User: The target is a bacterial HTH arsR-type domain-containing protein: MTEKELEKVLKALANKRRLAILKYLKTRRQASVGEIAGAIKLSFRATSKHLLLLSAVDILDKEQQGLQIYYRLADSLPSASKAIVSLV

The starting binder is a 120-residue nanobody: EVQLVESGGGLVQPGGSLTLSCAASGFTFDDFIMAWYRQAPGKKRELVAGVFFTGKGVYMDSVKGRFTISRDNAKNSVYLQMNSLRAEDTAVYYCAAKNNDAAEGPKEYWGQGTLVTVSS

Predicted starting complex, target first:
Amino acid sequence: MTEKELEKVLKALANKRRLAILKYLKTRRQASVGEIAGAIKLSFRATSKHLLLLSAVDILDKEQQGLQIYYRLADSLPSASKAIVSLV
Amino acid sequence: EVQLVESGGGLVQPGGSLTLSCAASGFTFDDFIMAWYRQAPGKKRELVAGVFFTGKGVYMDSVKGRFTISRDNAKNSVYLQMNSLRAEDTAVYYCAAKNNDAAEGPKEYWGQGTLVTVSS
Repeated sequence: MTEKELEKVLKALANKRRLAILKYLKTRRQASVGEIAGAIKLSFRATSKHLLLLSAVDILDKEQQGLQIYYRLADSLPSASKAIVSLV
Repeated sequence: EVQLVESGGGLVQPGGSLTLSCAASGFTFDDFIMAWYRQAPGKKRELVAGVFFTGKGVYMDSVKGRFTISRDNAKNSVYLQMNSLRAEDTAVYYCAAKNNDAAEGPKEYWGQGTLVTVSS
């Protein structure tokens, strides 16, 4: 991976909560913000901020289903992100 | 106060090896990812390798297979083992600590650097 790609991923994943989110989603098709918040023991608002950060760098995809937003690992992860996700 | 102190730089022949060390103090080491950057003359500083809280390392392609990053949380230290060194690895190498907290934003701490020269 290029140094720019690696830098971007390290910044996005320089947080224990964001790594915990990825670990949770590795074994699930998708999860709502509430389900993720419960799993990582954070408030809905704090969890949503982490999810938005991960989505902005294309590590997660989001989908609105009714009044809820669901997140999942992106189908086509950048190679730098794929390498790091495989390690959590 | 926060300190990152690098050591282990020096002059080495092509194909040689060096181990860089970085001793950290003044922050909760376990909460940060650690990284090595380098800056060659006339070039921008570039990320070389990073190591996560779990001890897992990631590398830029040009050093993958030649360099190994590791950390020892008990000693608040991070290391870079550099093997099969090439002239293009000549640079000042910087230790960095990074945490990107959602509430306070990014925190970055930097060492002063250690010079590695690879020359015949």

Where do they meet?

Advisor: The nanobody covers a hydrophobic, mostly helical patch of the target that includes Leu6, Leu10, Leu13, Ile84 and Leu87. It also reaches the target's Ala14–Asn15 loop and charged residues such as Glu7, Lys16 and Arg18. Numbering is sequential along each chain, with no antibody scheme. All structures and binding effects here are computed, not measured.

User: Each trial mutates the best design so far, the template. Gain, loss or no change from G50Y?

Advisor: A large predicted loss. The binder's Gly50, in CDR2, just grazes the target's Leu10, and the tyrosine variant cannot be placed reliably. There is probably no room for a ring.

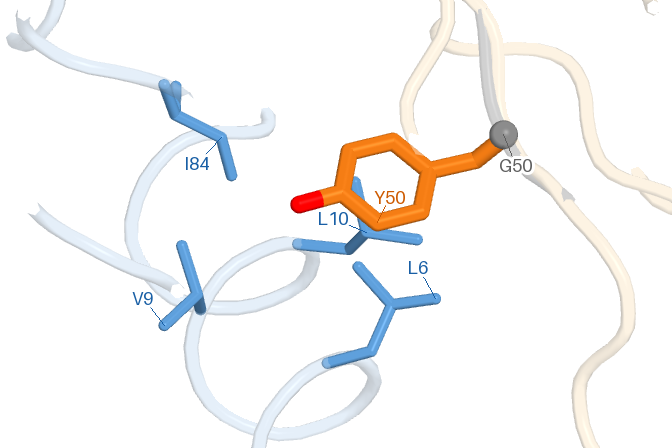
G50Y laid onto the template's pose, with the old residue gray, the new one orange, and target Leu6, Val9, Leu10 and Ile84 blue. Only one of the repeated predictions is pictured each time, with dashes for its possible hydrogen bonds; the text follows the consensus of the predictions, so the two can differ.

User: Weaker or stronger: the binder with F52D?

Advisor: Weaker, by prediction. Phe52 in CDR2 rests against the target's Leu10, Leu13, Leu19 and Ile84. Aspartate yields no dependable pose, but a small charged group seems a poor match for that greasy surface.

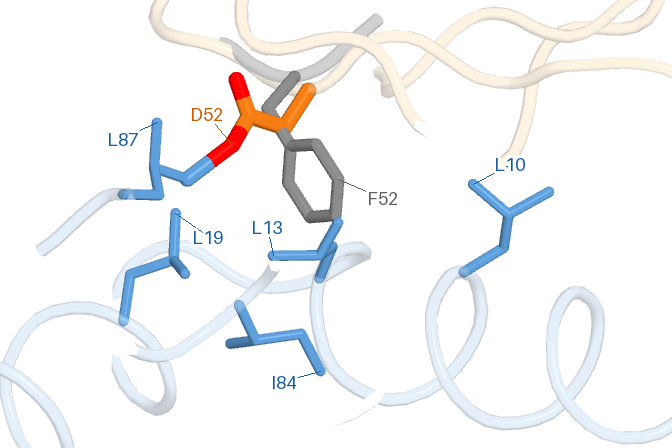
F52D beside target Leu10, Leu13, Leu19, Ile84 and Leu87.

User: Does N100I push affinity up or down?

Advisor: Predicted affinity goes far down. Asn100 in CDR3 hydrogen-bonds to the backbone of the target's Lys11, while its own backbone bonds to target Ala14 and Arg18. The variant's placement is uncertain; a branched, nonpolar side chain may upset this polar network.

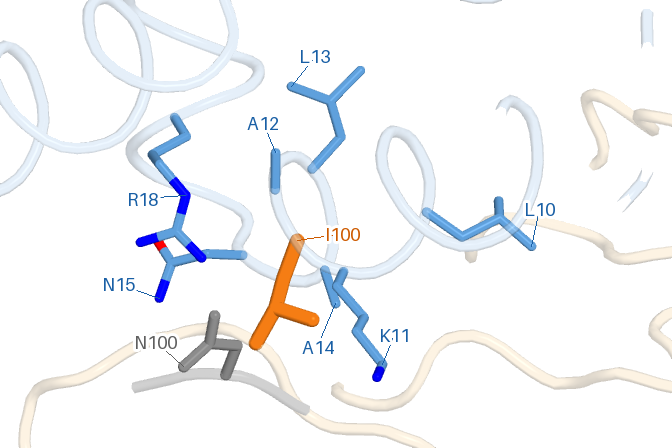
N100I laid onto the template's pose, near target Lys11, Ala14, Asn15 and Arg18.

User: Does F53Q weaken or strengthen binding?

Advisor: It is predicted to weaken it greatly. Phe53 in CDR2 lies across the target's Ala14, Asn15, Lys16 and Leu19. No convincing arrangement emerges for glutamine, which presumably cannot replace the ring's broad surface.

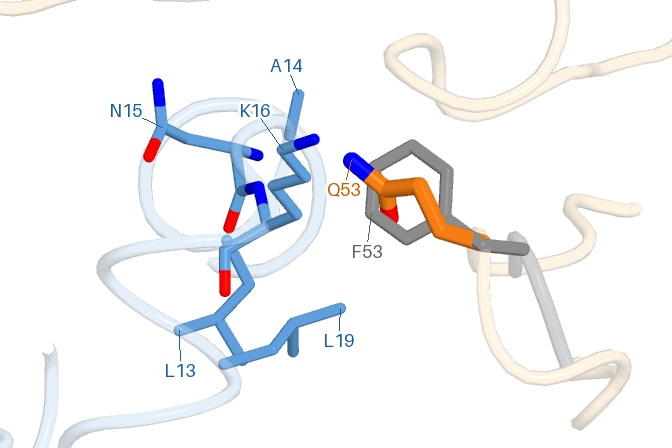
F53Q with target Leu13, Ala14, Asn15, Lys16 and Leu19.

User: Does N100D favour binding or disfavour it?

Advisor: It favours it in the predictions, and becomes the template. The binder's Asp100 gives up the hydrogen bond to target Lys11, keeps the backbone bonds to Ala14 and Arg18, and adds a backbone bond to Asn15 and a salt bridge with Arg18. Elsewhere, binder Val58 shifts from target Ile84 to Leu87, while binder Phe52 and Phe53 lose touch with target Ile84 and Leu19, respectively. Aspartate may suit the site by staying small and polar, though the charge's own contribution is unclear.

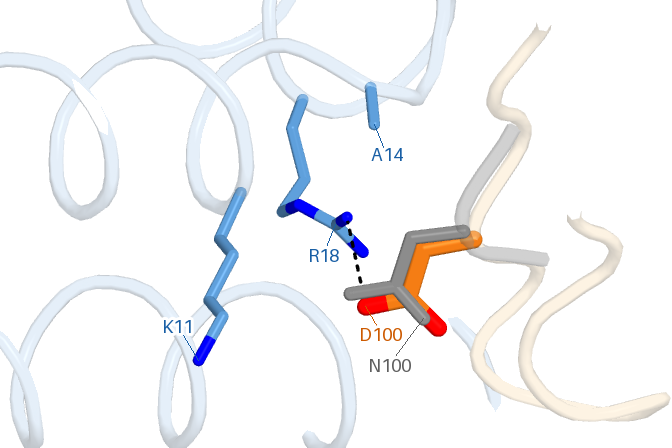
N100D with target Lys11, Ala14 and Arg18.

User: Should K98L be considered a gain-of-binding mutation?

Advisor: Yes, it gains predicted binding and joins N100D in the template. Lys98 in CDR3 forms a salt bridge with the target's Glu7, whereas leucine only brushes target Leu10, Lys11 and Ala14. Binder Phe52 and Phe53 recover their lost contacts, binder Glu46 meets target Glu3, and binder Asp61 stops resting on target Met1. Perhaps holding a positive charge near the target's Leu10 and Lys11 costs more than the bridge repays.

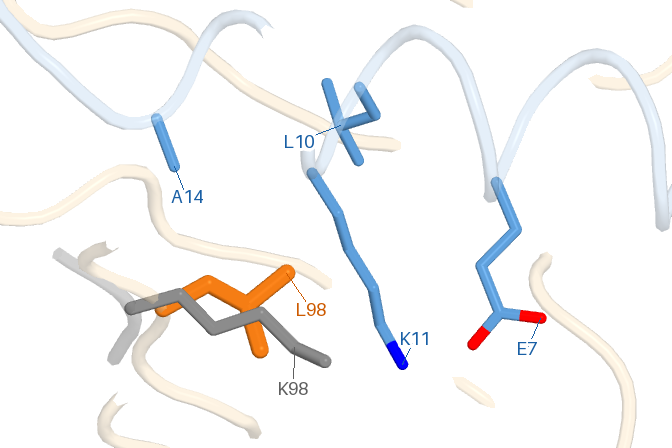
K98L with target Glu7, Leu10, Lys11 and Ala14.

User: Gain, loss or no change from the reversal, D100N?

Advisor: No real change is predicted, so the template keeps Asp100. Asparagine loses the salt bridge and packing with the target's Arg18 but retains the backbone bonds to Ala14, Asn15 and Arg18. With Leu98 in the binder, the charge appears dispensable.

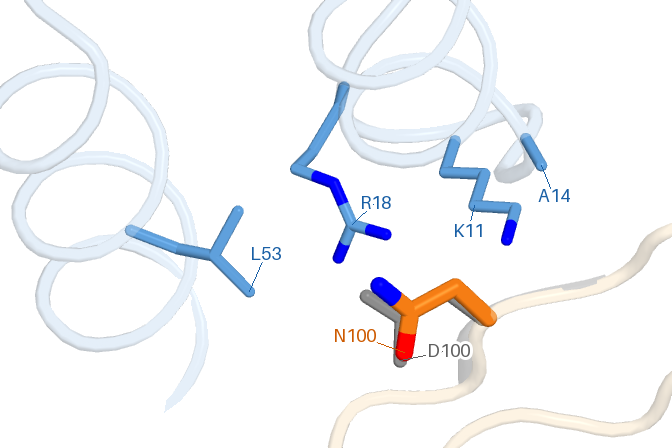
D100N with target Lys11, Ala14, Arg18 and Leu53.

User: Is the binder weaker or stronger with G50S?

Advisor: Much weaker, as modelled. Serine presses against the target's Leu10, which glycine only skims, and binder Ile33 loses its contact with that leucine. Even a small side chain may crowd this spot, or bury a hydroxyl unfavourably.

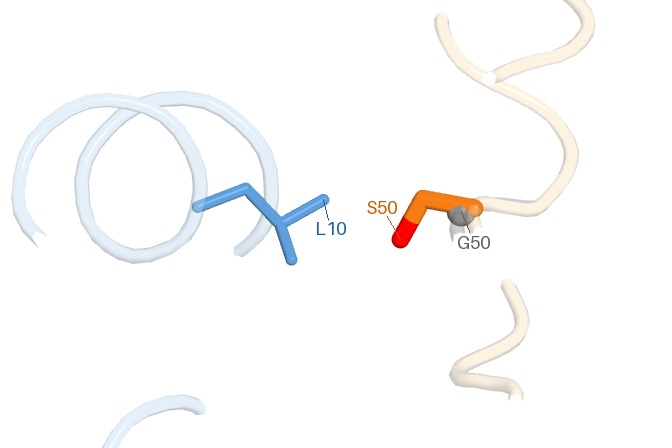
G50S beside target Leu10.

User: In your view, does D100L move affinity up or down?

Advisor: Sharply down, by prediction. Leucine leans on the target's Lys11 and Ala14 and keeps backbone bonds to Ala14 and Arg18, but loses the Asn15 bond and the Arg18 salt bridge. Binder Asp101 gains contact with target Asn15 and a salt bridge with Arg17, while binder Phe53 leaves target Ala14. Since asparagine is tolerated, the likely problem is leucine's shape or lack of polarity.

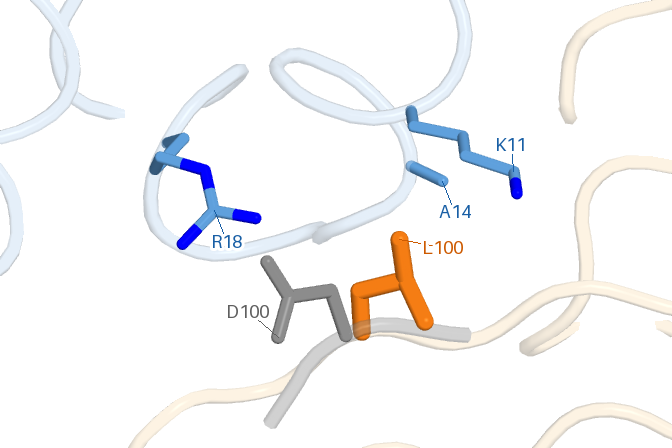
D100L with target Lys11, Ala14 and Arg18.

User: Does T54D strengthen or weaken binding to the target?

Advisor: It strengthens computed binding and is carried forward with K98L and N100D. Thr54 in CDR2 has no persistent target contact, and aspartate only just reaches the target's Lys23. So faint a contact explains little, though longer-range attraction between the charges could help.

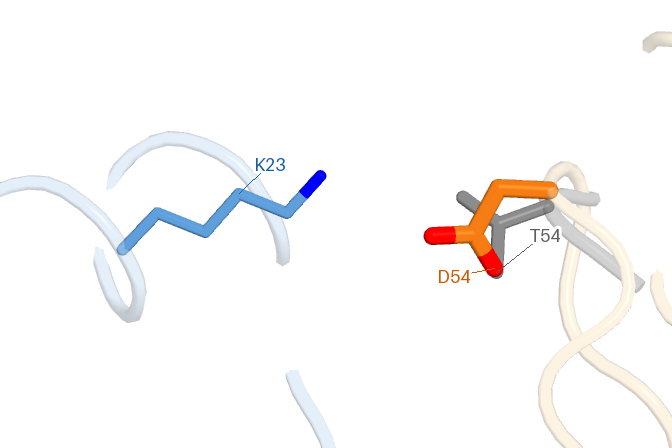
T54D near target Lys23.

User: Is binding favoured or disfavoured by L98F?

Advisor: Neither, it seems from the predictions, and the template retains Leu98. Both side chains lie against the target's Lys11, so the larger ring apparently fits without adding anything.

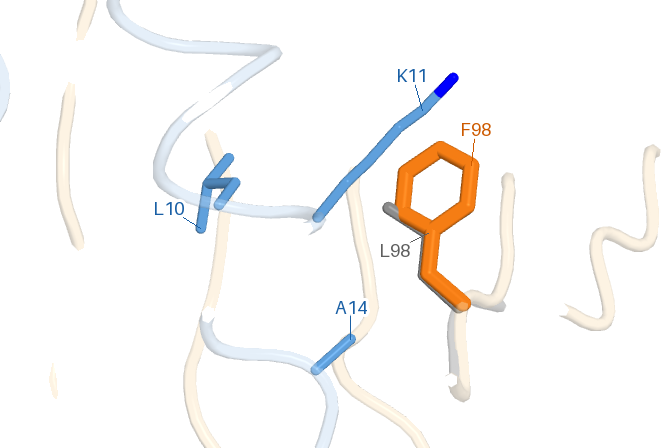
L98F with target Leu10, Lys11 and Ala14.

User: Does F53V count as a gain-of-binding mutation?

Advisor: No, it is expected to lose a great deal of binding. The binder's Phe53 spans target Ala14, Asn15, Lys16 and Leu19, whereas valine scarcely reaches Leu19. Binder Met60 also comes away from target Glu3 and Leu6. Taken with glutamine, this suggests the site needs the ring's reach, and hydrophobicity alone is insufficient.

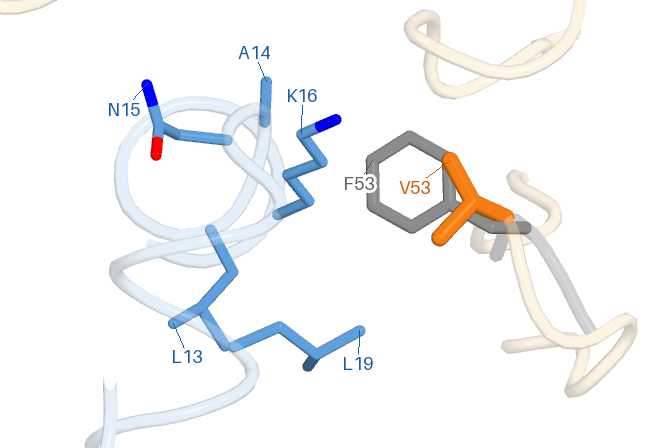
F53V with target Leu13, Ala14, Asn15, Lys16 and Leu19.

User: Does N99S bring a gain, a loss or no change?

Advisor: Essentially no predicted change, so Asn99 stays in the template. Either residue at this CDR3 position makes only glancing contact with the target's Ala14, seemingly leaving little at stake.

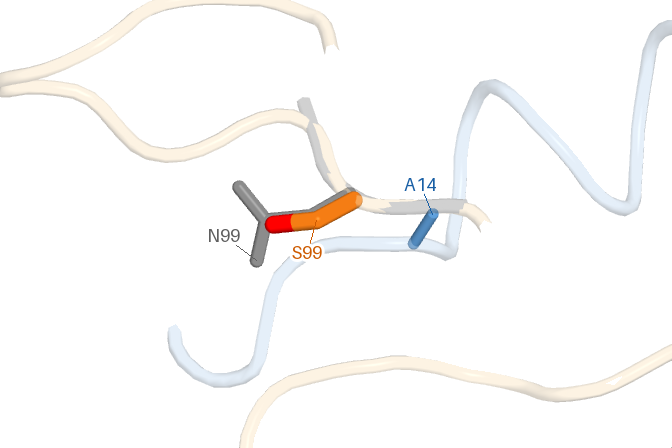
N99S beside target Ala14.

User: Weaker or stronger with D54E?

Advisor: Neither, as computed, and the template keeps Asp54. Glutamate lacks even the faint contact with target Lys23, and binder Lys56 leaves target Leu87. This fits the idea that negative charge here matters more than a particular contact.

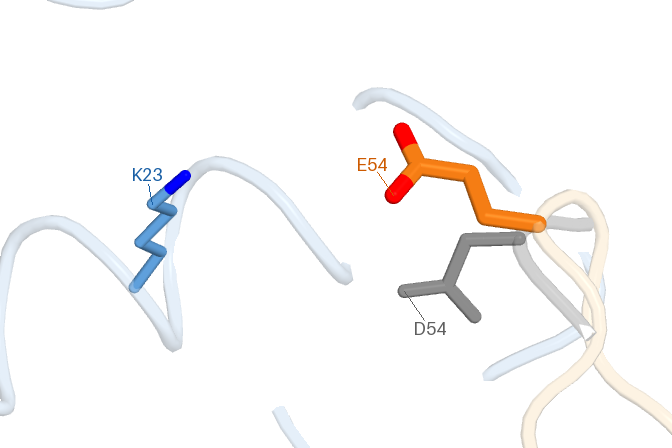
D54E near target Lys23.

User: On the current template, does G50S push affinity up or down?

Advisor: Far down again in the predictions. The binder's Gly50 still sits lightly by target Leu10, and this time the serine variant has no trustworthy pose. Adding T54D does not appear to relieve the need for glycine.

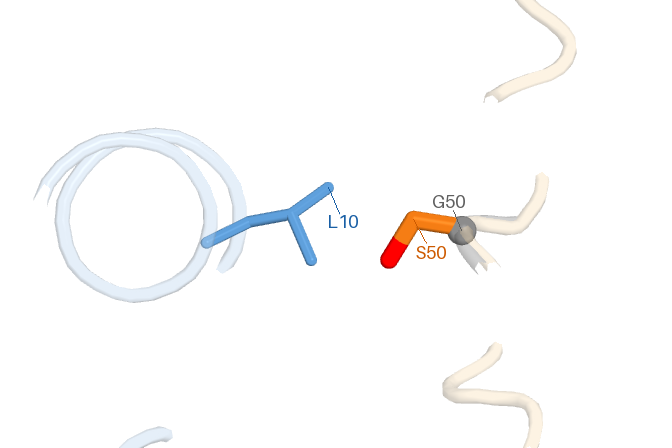
G50S laid onto the template's pose, beside target Leu10.

User: Does V58W weaken binding or strengthen it?

Advisor: It weakens modelled binding severely. Val58 in CDR2 touches the target's Leu6, and tryptophan extends to Ile84 and Leu87 as well. However, the framework residues Glu46 and Leu47 lose contact with target Glu3 and Glu7, respectively. The bulky ring may lever that part of the interface apart.

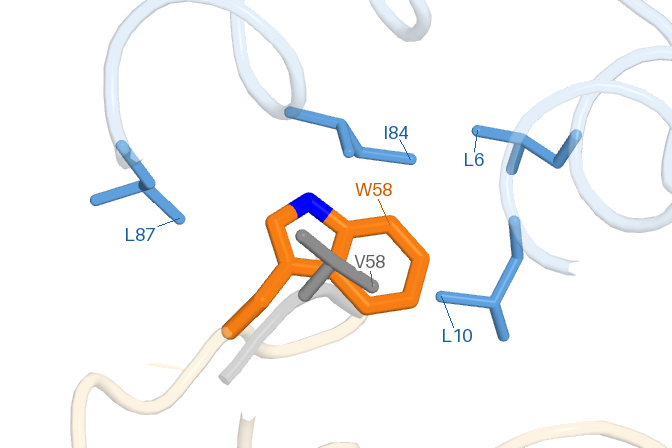
V58W with target Leu6, Leu10, Ile84 and Leu87.

User: Does V58E favour or disfavour binding?

Advisor: It strongly disfavours it, by prediction. The binder's valine nestles against target Leu6, while the glutamate variant cannot be positioned with confidence. A charge is probably costly in such hydrophobic surroundings.

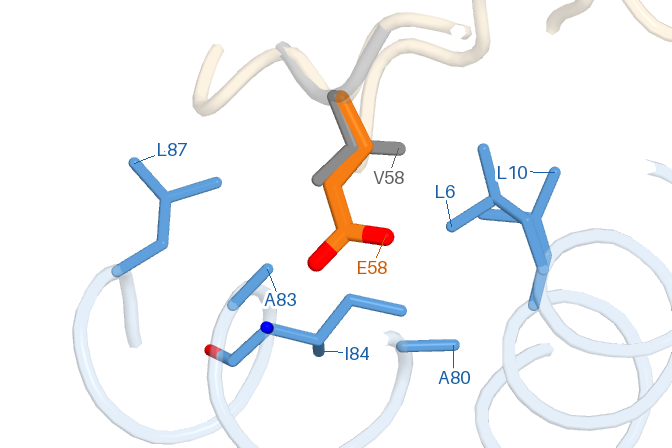
V58E laid onto the template's pose, near target Leu6, Leu10, Ile84 and Leu87.

User: Should D31N be considered a gain-of-binding mutation?

Advisor: No, its predicted effect is neutral, and the template keeps Asp31. This CDR1 residue trades a salt bridge with the target's Lys16 for a hydrogen bond, which seems to serve about as well.

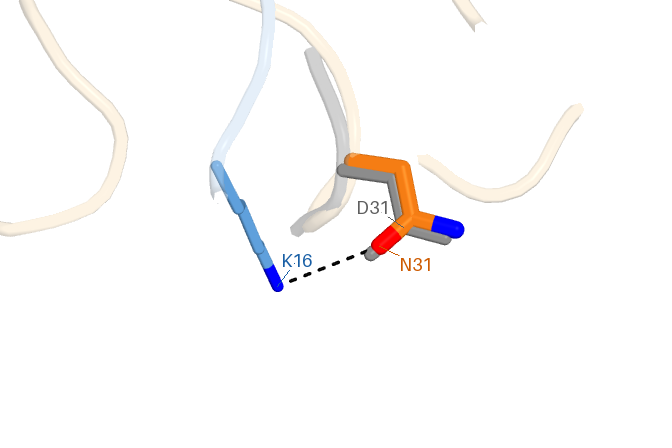
D31N beside target Lys16.

User: Which design comes out best overall?

Advisor: The one carrying T54D, K98L and N100D: EVQLVESGGGLVQPGGSLTLSCAASGFTFDDFIMAWYRQAPGKKRELVAGVFFDGKGVYMDSVKGRFTISRDNAKNSVYLQMNSLRAEDTAVYYCAALNDDAAEGPKEYWGQGTLVTVSS

It is predicted to bind far better than the starting nanobody, with moderate confidence in the modelled interface.

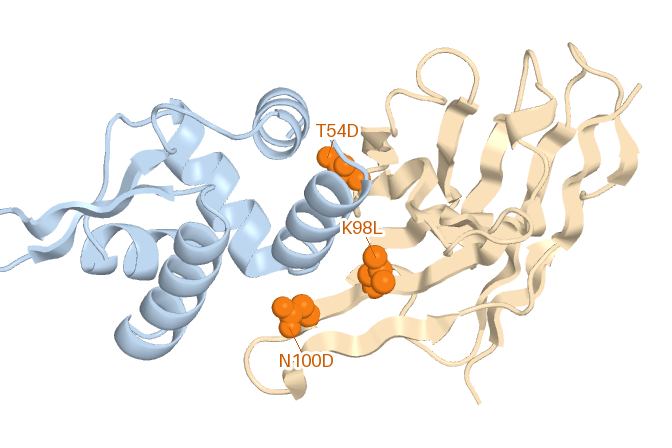
The final complex, with the target pale blue, the binder pale orange, and the side chains from T54D, K98L and N100D as orange spheres.

User: What does this target want from a binder?

Advisor: The predictions favour a closely fitted hydrophobic centre in CDR2. Binder Phe52 covers target Leu10, Leu13, Ile84 and Leu87, and binder Phe53 spreads its ring over target Ala14 to Lys16 and Leu19. Alongside them, they favour glycine at binder position 50 and a compact nonpolar residue such as valine at 58. The framework's Tyr37, Glu46, Leu47 and Met60 also meet the target's N-terminal stretch, though no trial tests them.

In CDR3, they favour leucine or phenylalanine at 98, in place of lysine, and a small polar residue at 100, aspartate or asparagine, whose backbone bonds to target Ala14, Asn15 and Arg18. At the binder's edge, they favour either acidic residue at 54, and accept aspartate or asparagine at 31 and asparagine or serine at 99.

They argue against giving the binder a side chain at 50, a negative charge at 52 or 58, a smaller replacement for the ring at 53, great bulk at 58, or an aliphatic residue at 100, even where the mutation creates new contacts.